# Two Helices Against a Phage Head-Tail Adaptor

The target is a phage head-tail adaptor from Paracoccaceae, a member of a protein family that helps join a phage's head to its tail. The binder is an 84-residue minibinder.

Target sequence: MIKADFYKPTITKGDYQEDILSWAHQFSSGVKTKTVTFKDILAAQQSVSDVSLLVYCRKNPNTMAIESNWQVELAGDRYEVNGIDANPSNRAEIILYCERVTP

Starting binder sequence: SEEEEEEEEEESEEREALRIELISLKKLFREKKRENRLRIRREIKEHGPEGASELIRRYNRIFREEVGKILRQMLKVLDKLEQQ

Predicted complex (target, then binder):
């Protein structure tokens, strides 16, 4: 289990009434992760910033609120939540498919 | 032996086909996410963020269901790759 921090995208108004995207921390949770690995060297070089991760979370009111386009921070890296499987074979968990965000 | 060589070739071909399927599923994830972002942006432009809110919720629900199916298929492919 590693600590993960979850962030929801929020739109606020700037000083000139423009829309500003910011990331609001929602909760922390312990998670398990599994790296999705491609063994094609050319694909890996073309996707250096495209590290994919499966994140396994326990079901609770906090994790059930996660949506695609949220971000999760774990182990010093930031990931975008792309896919959510709320009904995996282990019904006590949800599975997130995440891709690393380039700094 | 010739039989062992044929089995190794079949396993290698199956493993390569699984990797190709995994890459295709990843591309499909990205395509579906892009499509959802574009249709939401279009509705916000036409109706404003509050005017489009119900359609945005509907589109996000449809998107979540679609990518959930893709993710479940991806998990099956990953399980097969780990067993080889």
């Amino acid at each position: 289990m590693i600590k993960a921090d979850f962030y929801k995208p929020t739109i606020t108004k700037g000083d000139y009434q423009e829309d500003i995207l910011s990331w609001a921390h929602q909760f922390s949770s312990g998670v398990k992760t599994k790296t999705v690995t491609f063994k094609d060297i050319l694909a890996a070089q073309q996707s250096v910033s495209d590290v994919s991760l499966l994140v396994y979370c326990r079901k609770n009111p906090n994790t059930m609120a996660i949506e695609s386009n949220w971000q999760v921070e774990l182990a010093g890296d930031r990931y975008e939540v792309n896919g959510i499987d709320a009904n995996p074979s282990n019904r006590a968990e949800i599975i997130l498919y995440c891709e690393r965000v380039t700094p | 032996s010739e039989e062992e060589e044929e089995e190794e070739e079949e396993e290698s071909e199956e493993r390569e086909a699984l990797r190709i399927e995994l890459i295709s599923l990843k591309k499909l994830f990205r395509e579906k996410k892009r499509e959802n972002r574009l249709r939401i942006r279009r509705e916000i432009k036409e109706h404003g963020p509050e005017g489009a809110s119900e359609l945005i919720r509907r589109y996000n629900r449809i998107f979540r269901e679609e990518v959930g199916k893709i993710l479940r298929q991806m998990l099956k492919v990953l399980d097969k790759l780990e067993q080889q």

The starting design lays two helices across the target. On helix 1, binder residues L22, I23 and K26 gather around target F38, while F29 sits against target G83 and Y97. On helix 2, L71, M74, L75 and L78 cover a greasy strip that includes target L54, I95, Y97 and V36. Charges surround this core: binder R30 faces target D50 and E99, K33 and R37 face E80, R64 faces E67, R72 faces D85, and E82 faces K34.

Every structure and every verdict on binding here is computed; none has been measured. Each step tests one substitution against the parent sequence, the best design up to that point.

## K33Y

K33, on helix 1, rests on target E80, forms a salt bridge with it and hydrogen-bonds to target N82. The substitution puts a neutral aromatic ring in place of the positive charge.

Computed binding goes down, and the parent sequence stays as it was. The model does not place Y33 reliably, so its new contacts cannot be read. The likely cost is the lost charge pairing with E80.

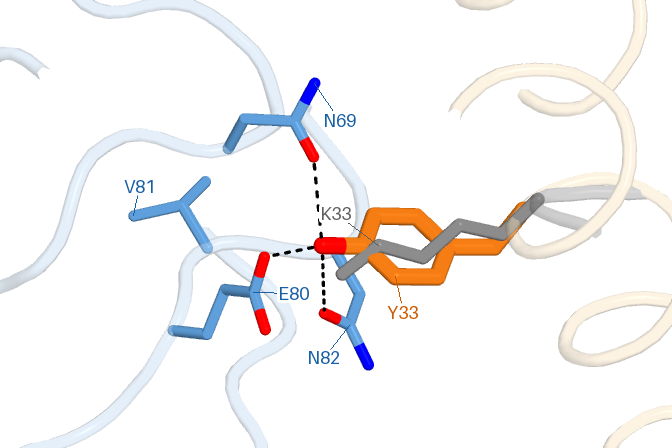
Close-up of K33Y with target residues N69, E80, V81 and N82; the old side chain is gray, the new one orange and the target blue. Dashes in these pictures mark polar contacts in a single prediction; the text counts only contacts that most of the models share.

## L78F

L78, on helix 2, packs against target V36. Phenylalanine keeps the position hydrophobic but is larger and aromatic.

The substitution is predicted to destabilize the complex, so L78 remains. F78 has no dependable placement. Since greasiness is preserved, the added bulk is a plausible culprit.

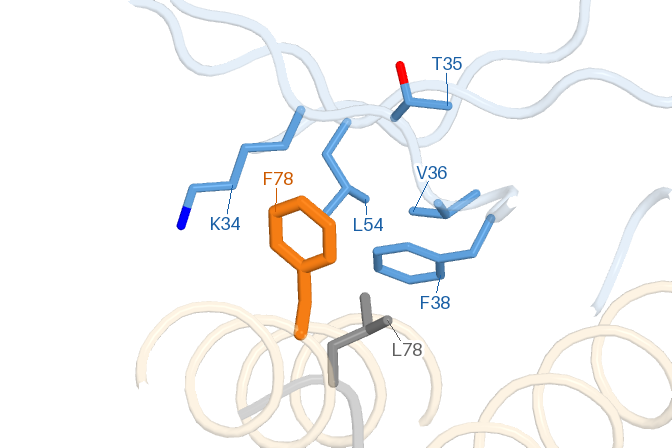
Close-up of L78F with target residues K34, T35, V36, F38 and L54.

## K33N

The same lysine, with its salt bridge to target E80 and hydrogen bond to N82, is now exchanged for asparagine, which is shorter and uncharged.

Again computed binding goes down, and K33 is kept. The position of N33 is uncertain. As with tyrosine, the change removes a positive charge facing an acidic target residue, which probably matters.

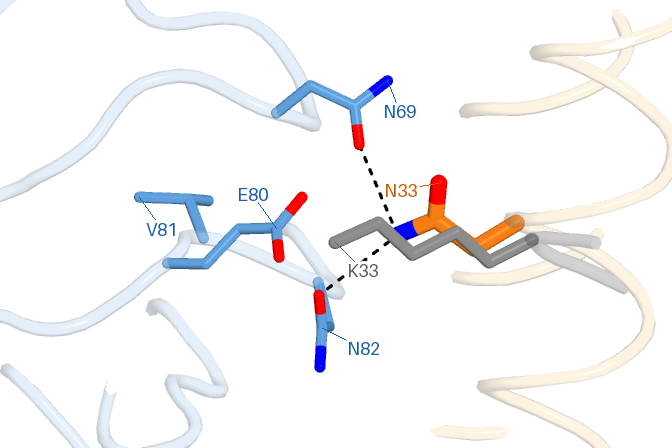
Close-up of K33N with target residues N69, E80, V81 and N82.

## L22E

L22, on helix 1, packs on target F38. Glutamate replaces its greasy side chain with a negatively charged one.

This, too, is predicted to destabilize the complex; the parent sequence is unchanged. No reliable contacts are available for E22. A charge is probably a poor partner for the aromatic face of F38.

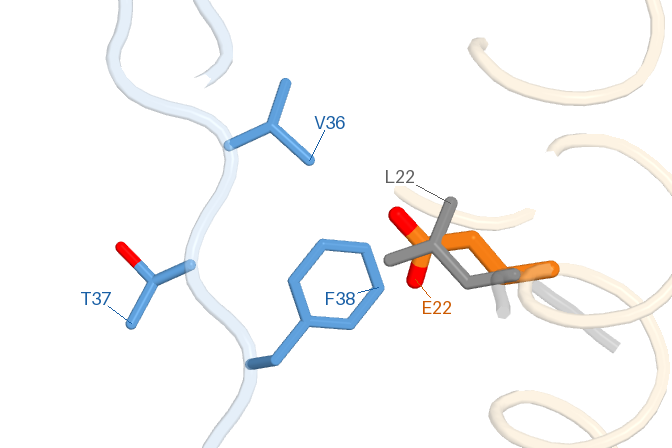
Close-up of L22E, laid onto the earlier design's pose, with target residues V36, T37 and F38.

## K26R

K26, one helical turn beyond L22, lies on target F38, forms a salt bridge with target D50 and hydrogen-bonds to S52. Arginine retains the positive charge in a larger side chain.

Computed binding goes up, and R26 joins the parent sequence. R26 still covers F38 and pairs with D50, though the S52 hydrogen bond disappears, as does the contact between binder L75 and target I95. The contact list therefore does not explain the gain; it shows only that arginine preserves the main interactions.

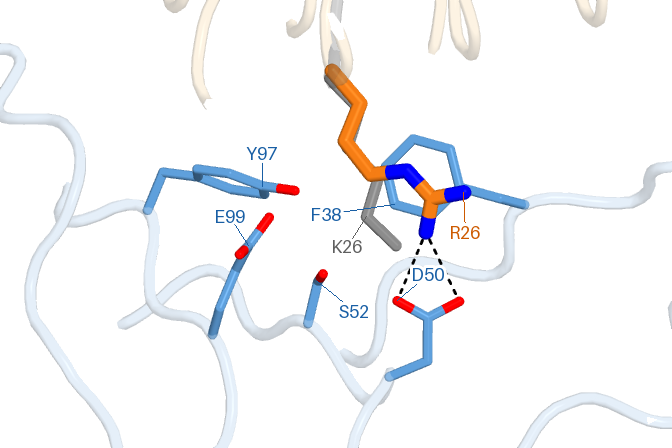
Close-up of K26R with target residues F38, D50, S52, Y97 and E99.

## F29Y

F29, on helix 1, sits against target G83 and Y97. Tyrosine keeps the aromatic ring and adds a polar hydroxyl.

Computed binding goes down sharply, and F29 stays. The model gives no trustworthy position for Y29. With the ring retained, the added polarity is a reasonable suspect.

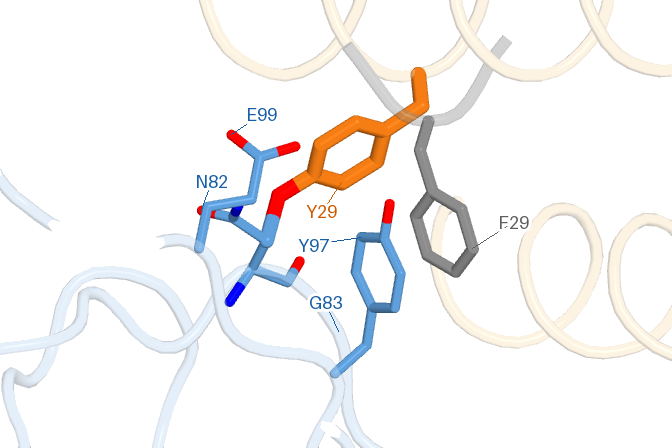
Close-up of F29Y with target residues N82, G83, Y97 and E99.

## K33Y beside R26

The earlier tyrosine substitution returns, now in a parent sequence carrying R26. K33 still has its salt bridge with target E80 and its hydrogen bond to N82.

The complex is again predicted to be destabilized, and K33 is retained. Y33 remains poorly placed. The change at position 26 does not rescue tyrosine here, consistent with a need for positive charge near E80.

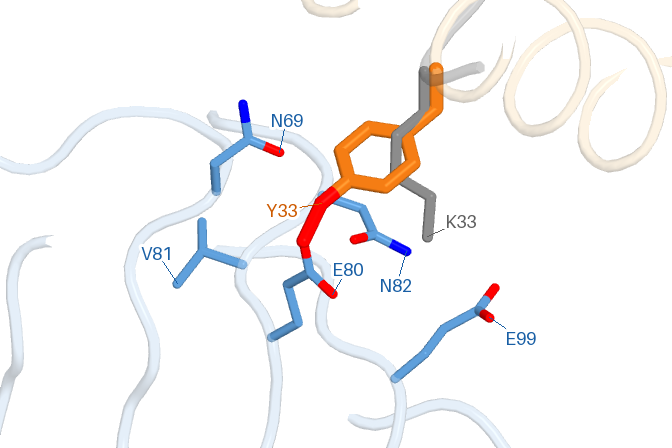
Close-up of K33Y in the R26 background with target residues N69, E80, V81, N82 and E99.

## E82L

E82, near the end of helix 2, forms a salt bridge with target K34. Leucine exchanges that negative charge for a hydrophobic side chain.

The predicted loss of binding is large, so the parent sequence keeps E82. L82 has no dependable contacts. Giving up the opposite charge beside K34 is the likely problem.

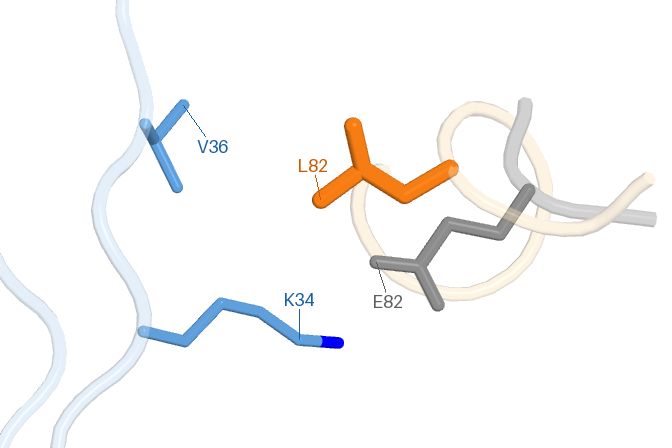
Close-up of E82L with target residues K34 and V36.

## L75N

L75, in the middle of helix 2's greasy face, packs on target L54. Asparagine is similar in size but polar.

Computed binding falls steeply, and L75 stays. Where N75 would settle is unclear. A polar group is probably unwelcome against a leucine.

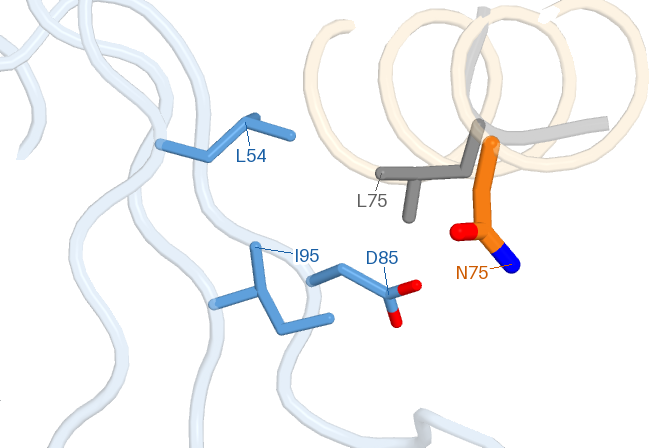
Close-up of L75N, laid onto the earlier design's pose, with target residues L54, D85 and I95.

## R72S

R72, on helix 2, lies against target D85 and forms a salt bridge with it. Serine is polar, but much shorter and neutral.

The substitution is predicted to destabilize the complex, leaving R72 in place. S72 cannot be positioned with confidence. Serine cannot replace the arginine's charge, which likely accounts for at least part of the loss.

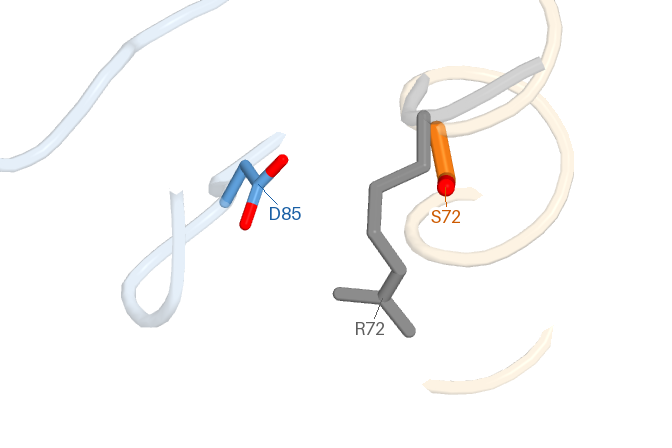
Close-up of R72S with target residue D85.

## K33E

At K33, which is paired with target E80 and hydrogen-bonded to N82, glutamate reverses the charge altogether.

Computed binding drops by a large margin, and the lysine remains. E33 has no reliable placement, but two negative charges in this neighborhood would be expected to repel.

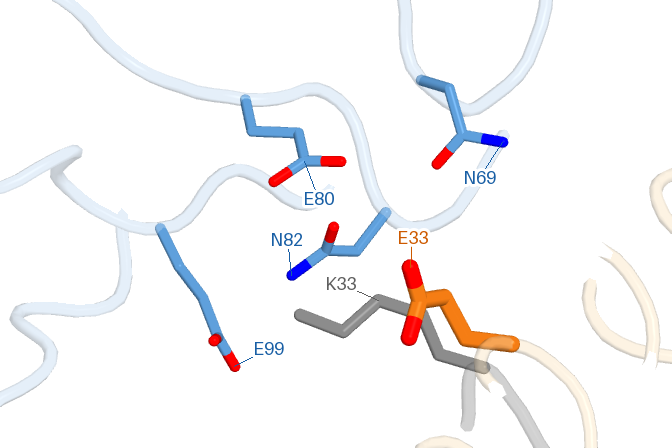
Close-up of K33E with target residues N69, E80, N82 and E99.

## F29H

F29, still resting on target G83 and Y97, is replaced by histidine, a smaller and more polar aromatic residue.

The complex is predicted to be destabilized, and the parent sequence does not change. H29 is not placed dependably. Like tyrosine, histidine keeps aromaticity but adds polarity, so an aromatic ring alone does not seem to be enough.

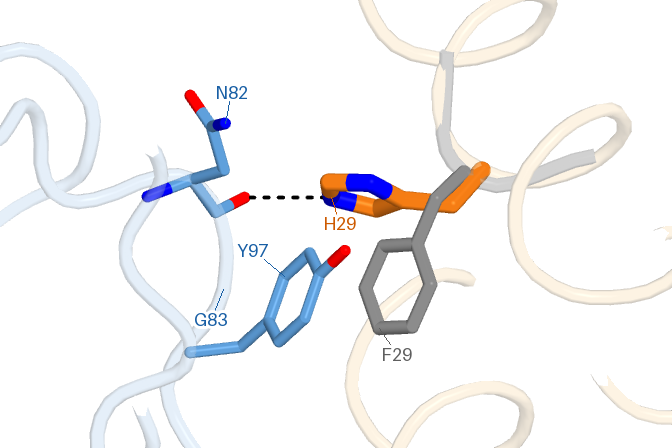
Close-up of F29H with target residues N82, G83 and Y97.

## I23Y

I23, on helix 1, packs on target F38 and D40. Tyrosine offers a larger, aromatic side chain with a hydroxyl.

Computed binding holds about level, and I23 is kept. Y23 only grazes F38 and no longer touches D40. Why this thinner contact costs so little is not evident from the model.

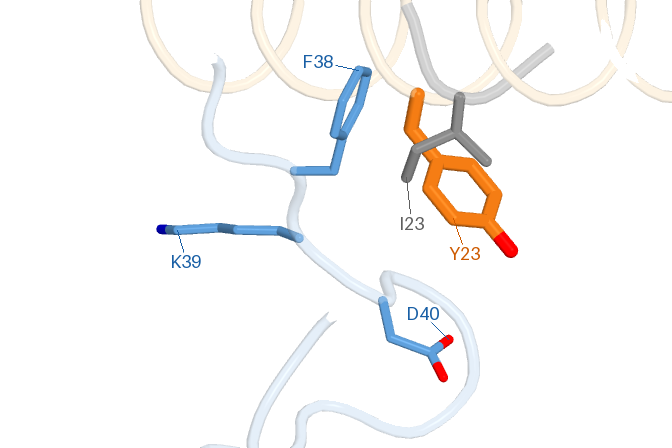
Close-up of I23Y with target residues F38, K39 and D40.

## L75F

L75, packed on target L54, is now replaced by phenylalanine, which remains hydrophobic but takes up more room.

Computed binding goes down, so leucine stays. F75 has no clear position. Here polarity cannot be blamed; excess size may be the difficulty.

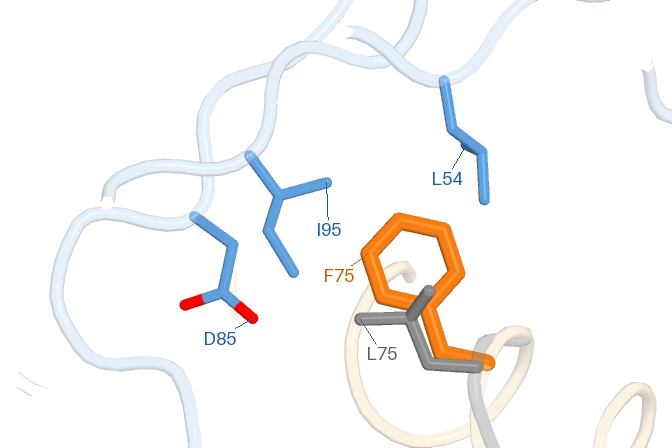
Close-up of L75F with target residues L54, D85 and I95.

## L22K

L22, against target F38, is exchanged for lysine, a long side chain with a positive charge.

The substitution is predicted to destabilize the complex strongly, and L22 remains. K22's contacts cannot be read. Glutamate also lowered predicted binding here, so a charge of either sign appears to suit this spot poorly.

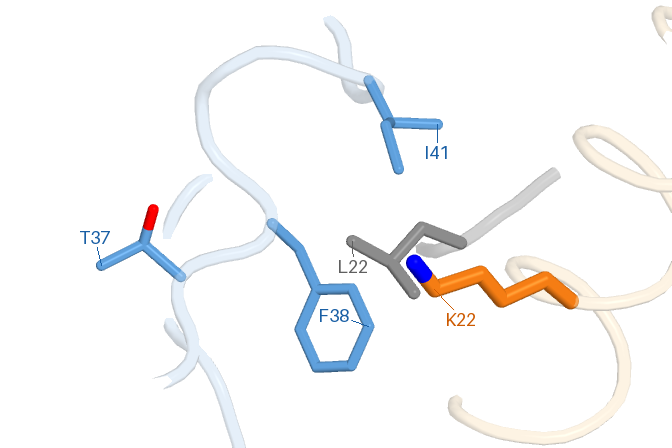
Close-up of L22K with target residues T37, F38 and I41.

## E82I

E82, in its salt bridge with target K34, is replaced by isoleucine, another neutral, greasy residue.

Computed binding again falls heavily, and the glutamate stays. I82 is not reliably placed. The result matches that of leucine, supporting the inference that the negative charge matters.

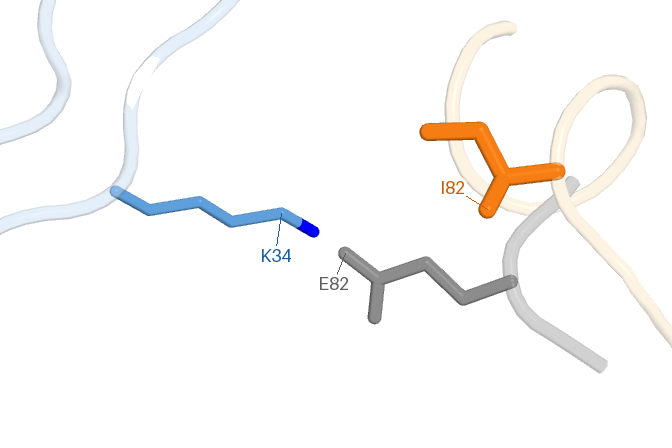
Close-up of E82I with target residue K34.

## R19Y

R19, on helix 1 one turn before L22 and I23, makes only slight contact with target K39. Both residues are positively charged. Tyrosine is neutral and aromatic.

The substitution is predicted to stabilize the complex, and Y19 enters the parent sequence alongside R26. Y19 now packs against K39. Removing a like charge while gaining contact is a sensible explanation.

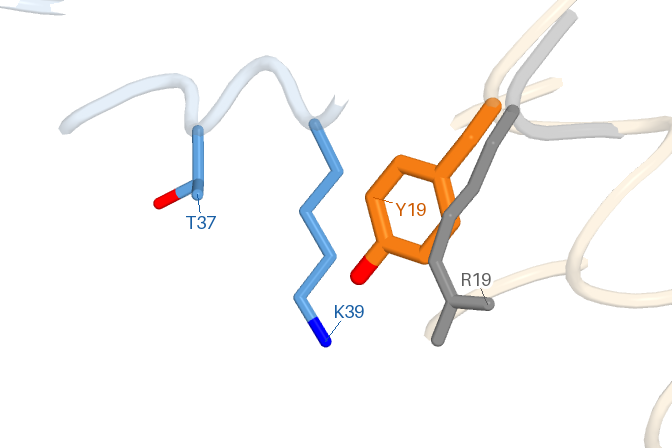
Close-up of R19Y with target residues T37 and K39.

## F63H

F63, on helix 2, packs on target S68. Histidine is smaller and more polar.

Computed binding goes up by a wide margin, and H63 is carried forward with R26 and Y19. H63 itself makes little contact with S68, while binder L71 gains a contact with target I95. Histidine's polarity may suit the serine better, but these contacts do not account for so large a gain.

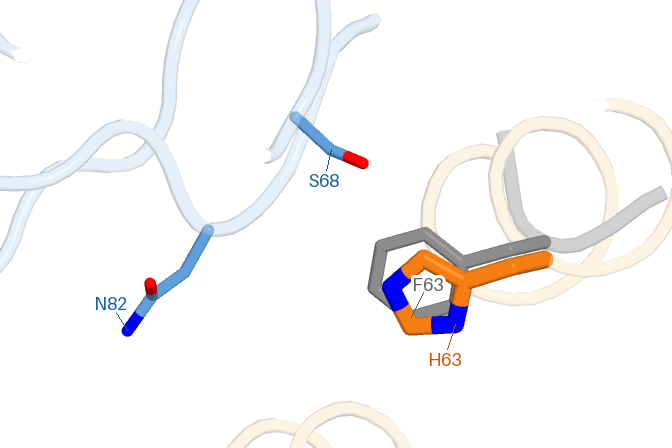
Close-up of F63H with target residues S68 and N82.

## K33Y beside Y19, R26 and H63

Tyrosine is tried at position 33 once more, in the updated parent sequence. K33 lies on target E80 and forms a salt bridge with it.

Computed binding goes down sharply, and K33 is retained. This time Y33 is placed: it packs on N69, E80 and N82 and hydrogen-bonds to E80. Elsewhere, F29 gains G83 and R30 gains packing on E99, but I23 loses D40, V67 loses G83, and R64 loses its hydrogen bond to the backbone of I66. More contact at position 33 evidently does not make up for the lost charge and the other losses.

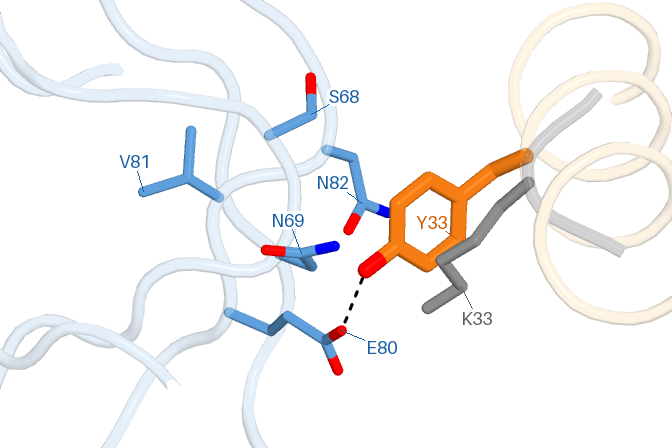
Close-up of K33Y in the latest parent sequence with target residues S68, N69, E80, V81 and N82.

## The final design

The best design overall carries three substitutions, R19Y, K26R and F63H, and its predicted binding is far better than the starting design's. In its confidently predicted interface, Y19 packs on target F38 and K39, and R26 covers F38 while forming a salt bridge with D40.

Final binder sequence: SEEEEEEEEEESEEREALYIELISLRKLFREKKRENRLRIRREIKEHGPEGASELIRRYNRIHREEVGKILRQMLKVLDKLEQQ

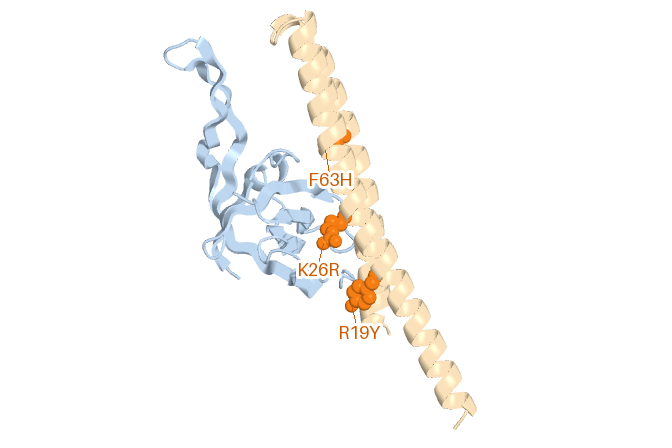
The whole final complex, with the target in pale blue, the binder in pale orange and the side chains that differ from the start as orange spheres.

## What this target wants from a binder

The predictions favor a greasy center. Around target F38, position 22 should stay hydrophobic, since both charged replacements lower computed binding. Position 23 is more forgiving: isoleucine and tyrosine score about alike. Position 29, near Y97, favors phenylalanine over the more polar tyrosine and histidine. On helix 2, leucine is preferred at 75 and 78; phenylalanine is worse at both, and asparagine is worse at 75.

Around that center, the predictions favor charges that oppose the target's. Position 33 wants lysine facing E80: tyrosine, asparagine and glutamate all do worse, and tyrosine fails in three different parent sequences. Position 72 favors arginine over serine opposite D85, and position 82 favors glutamate over leucine or isoleucine opposite K34. At position 26, arginine improves on lysine while keeping the positive charge, though the reason is unclear.

Near K39, a neutral aromatic residue at position 19 is favored over arginine, plausibly because it avoids like charges. At position 63, near S68, histidine is strongly preferred to phenylalanine, but the cause is unresolved and only that one replacement was tried. The patterns to avoid are charge against F38, polarity or extra bulk within the leucine strip, and the loss or reversal of a charge that already has an opposite partner.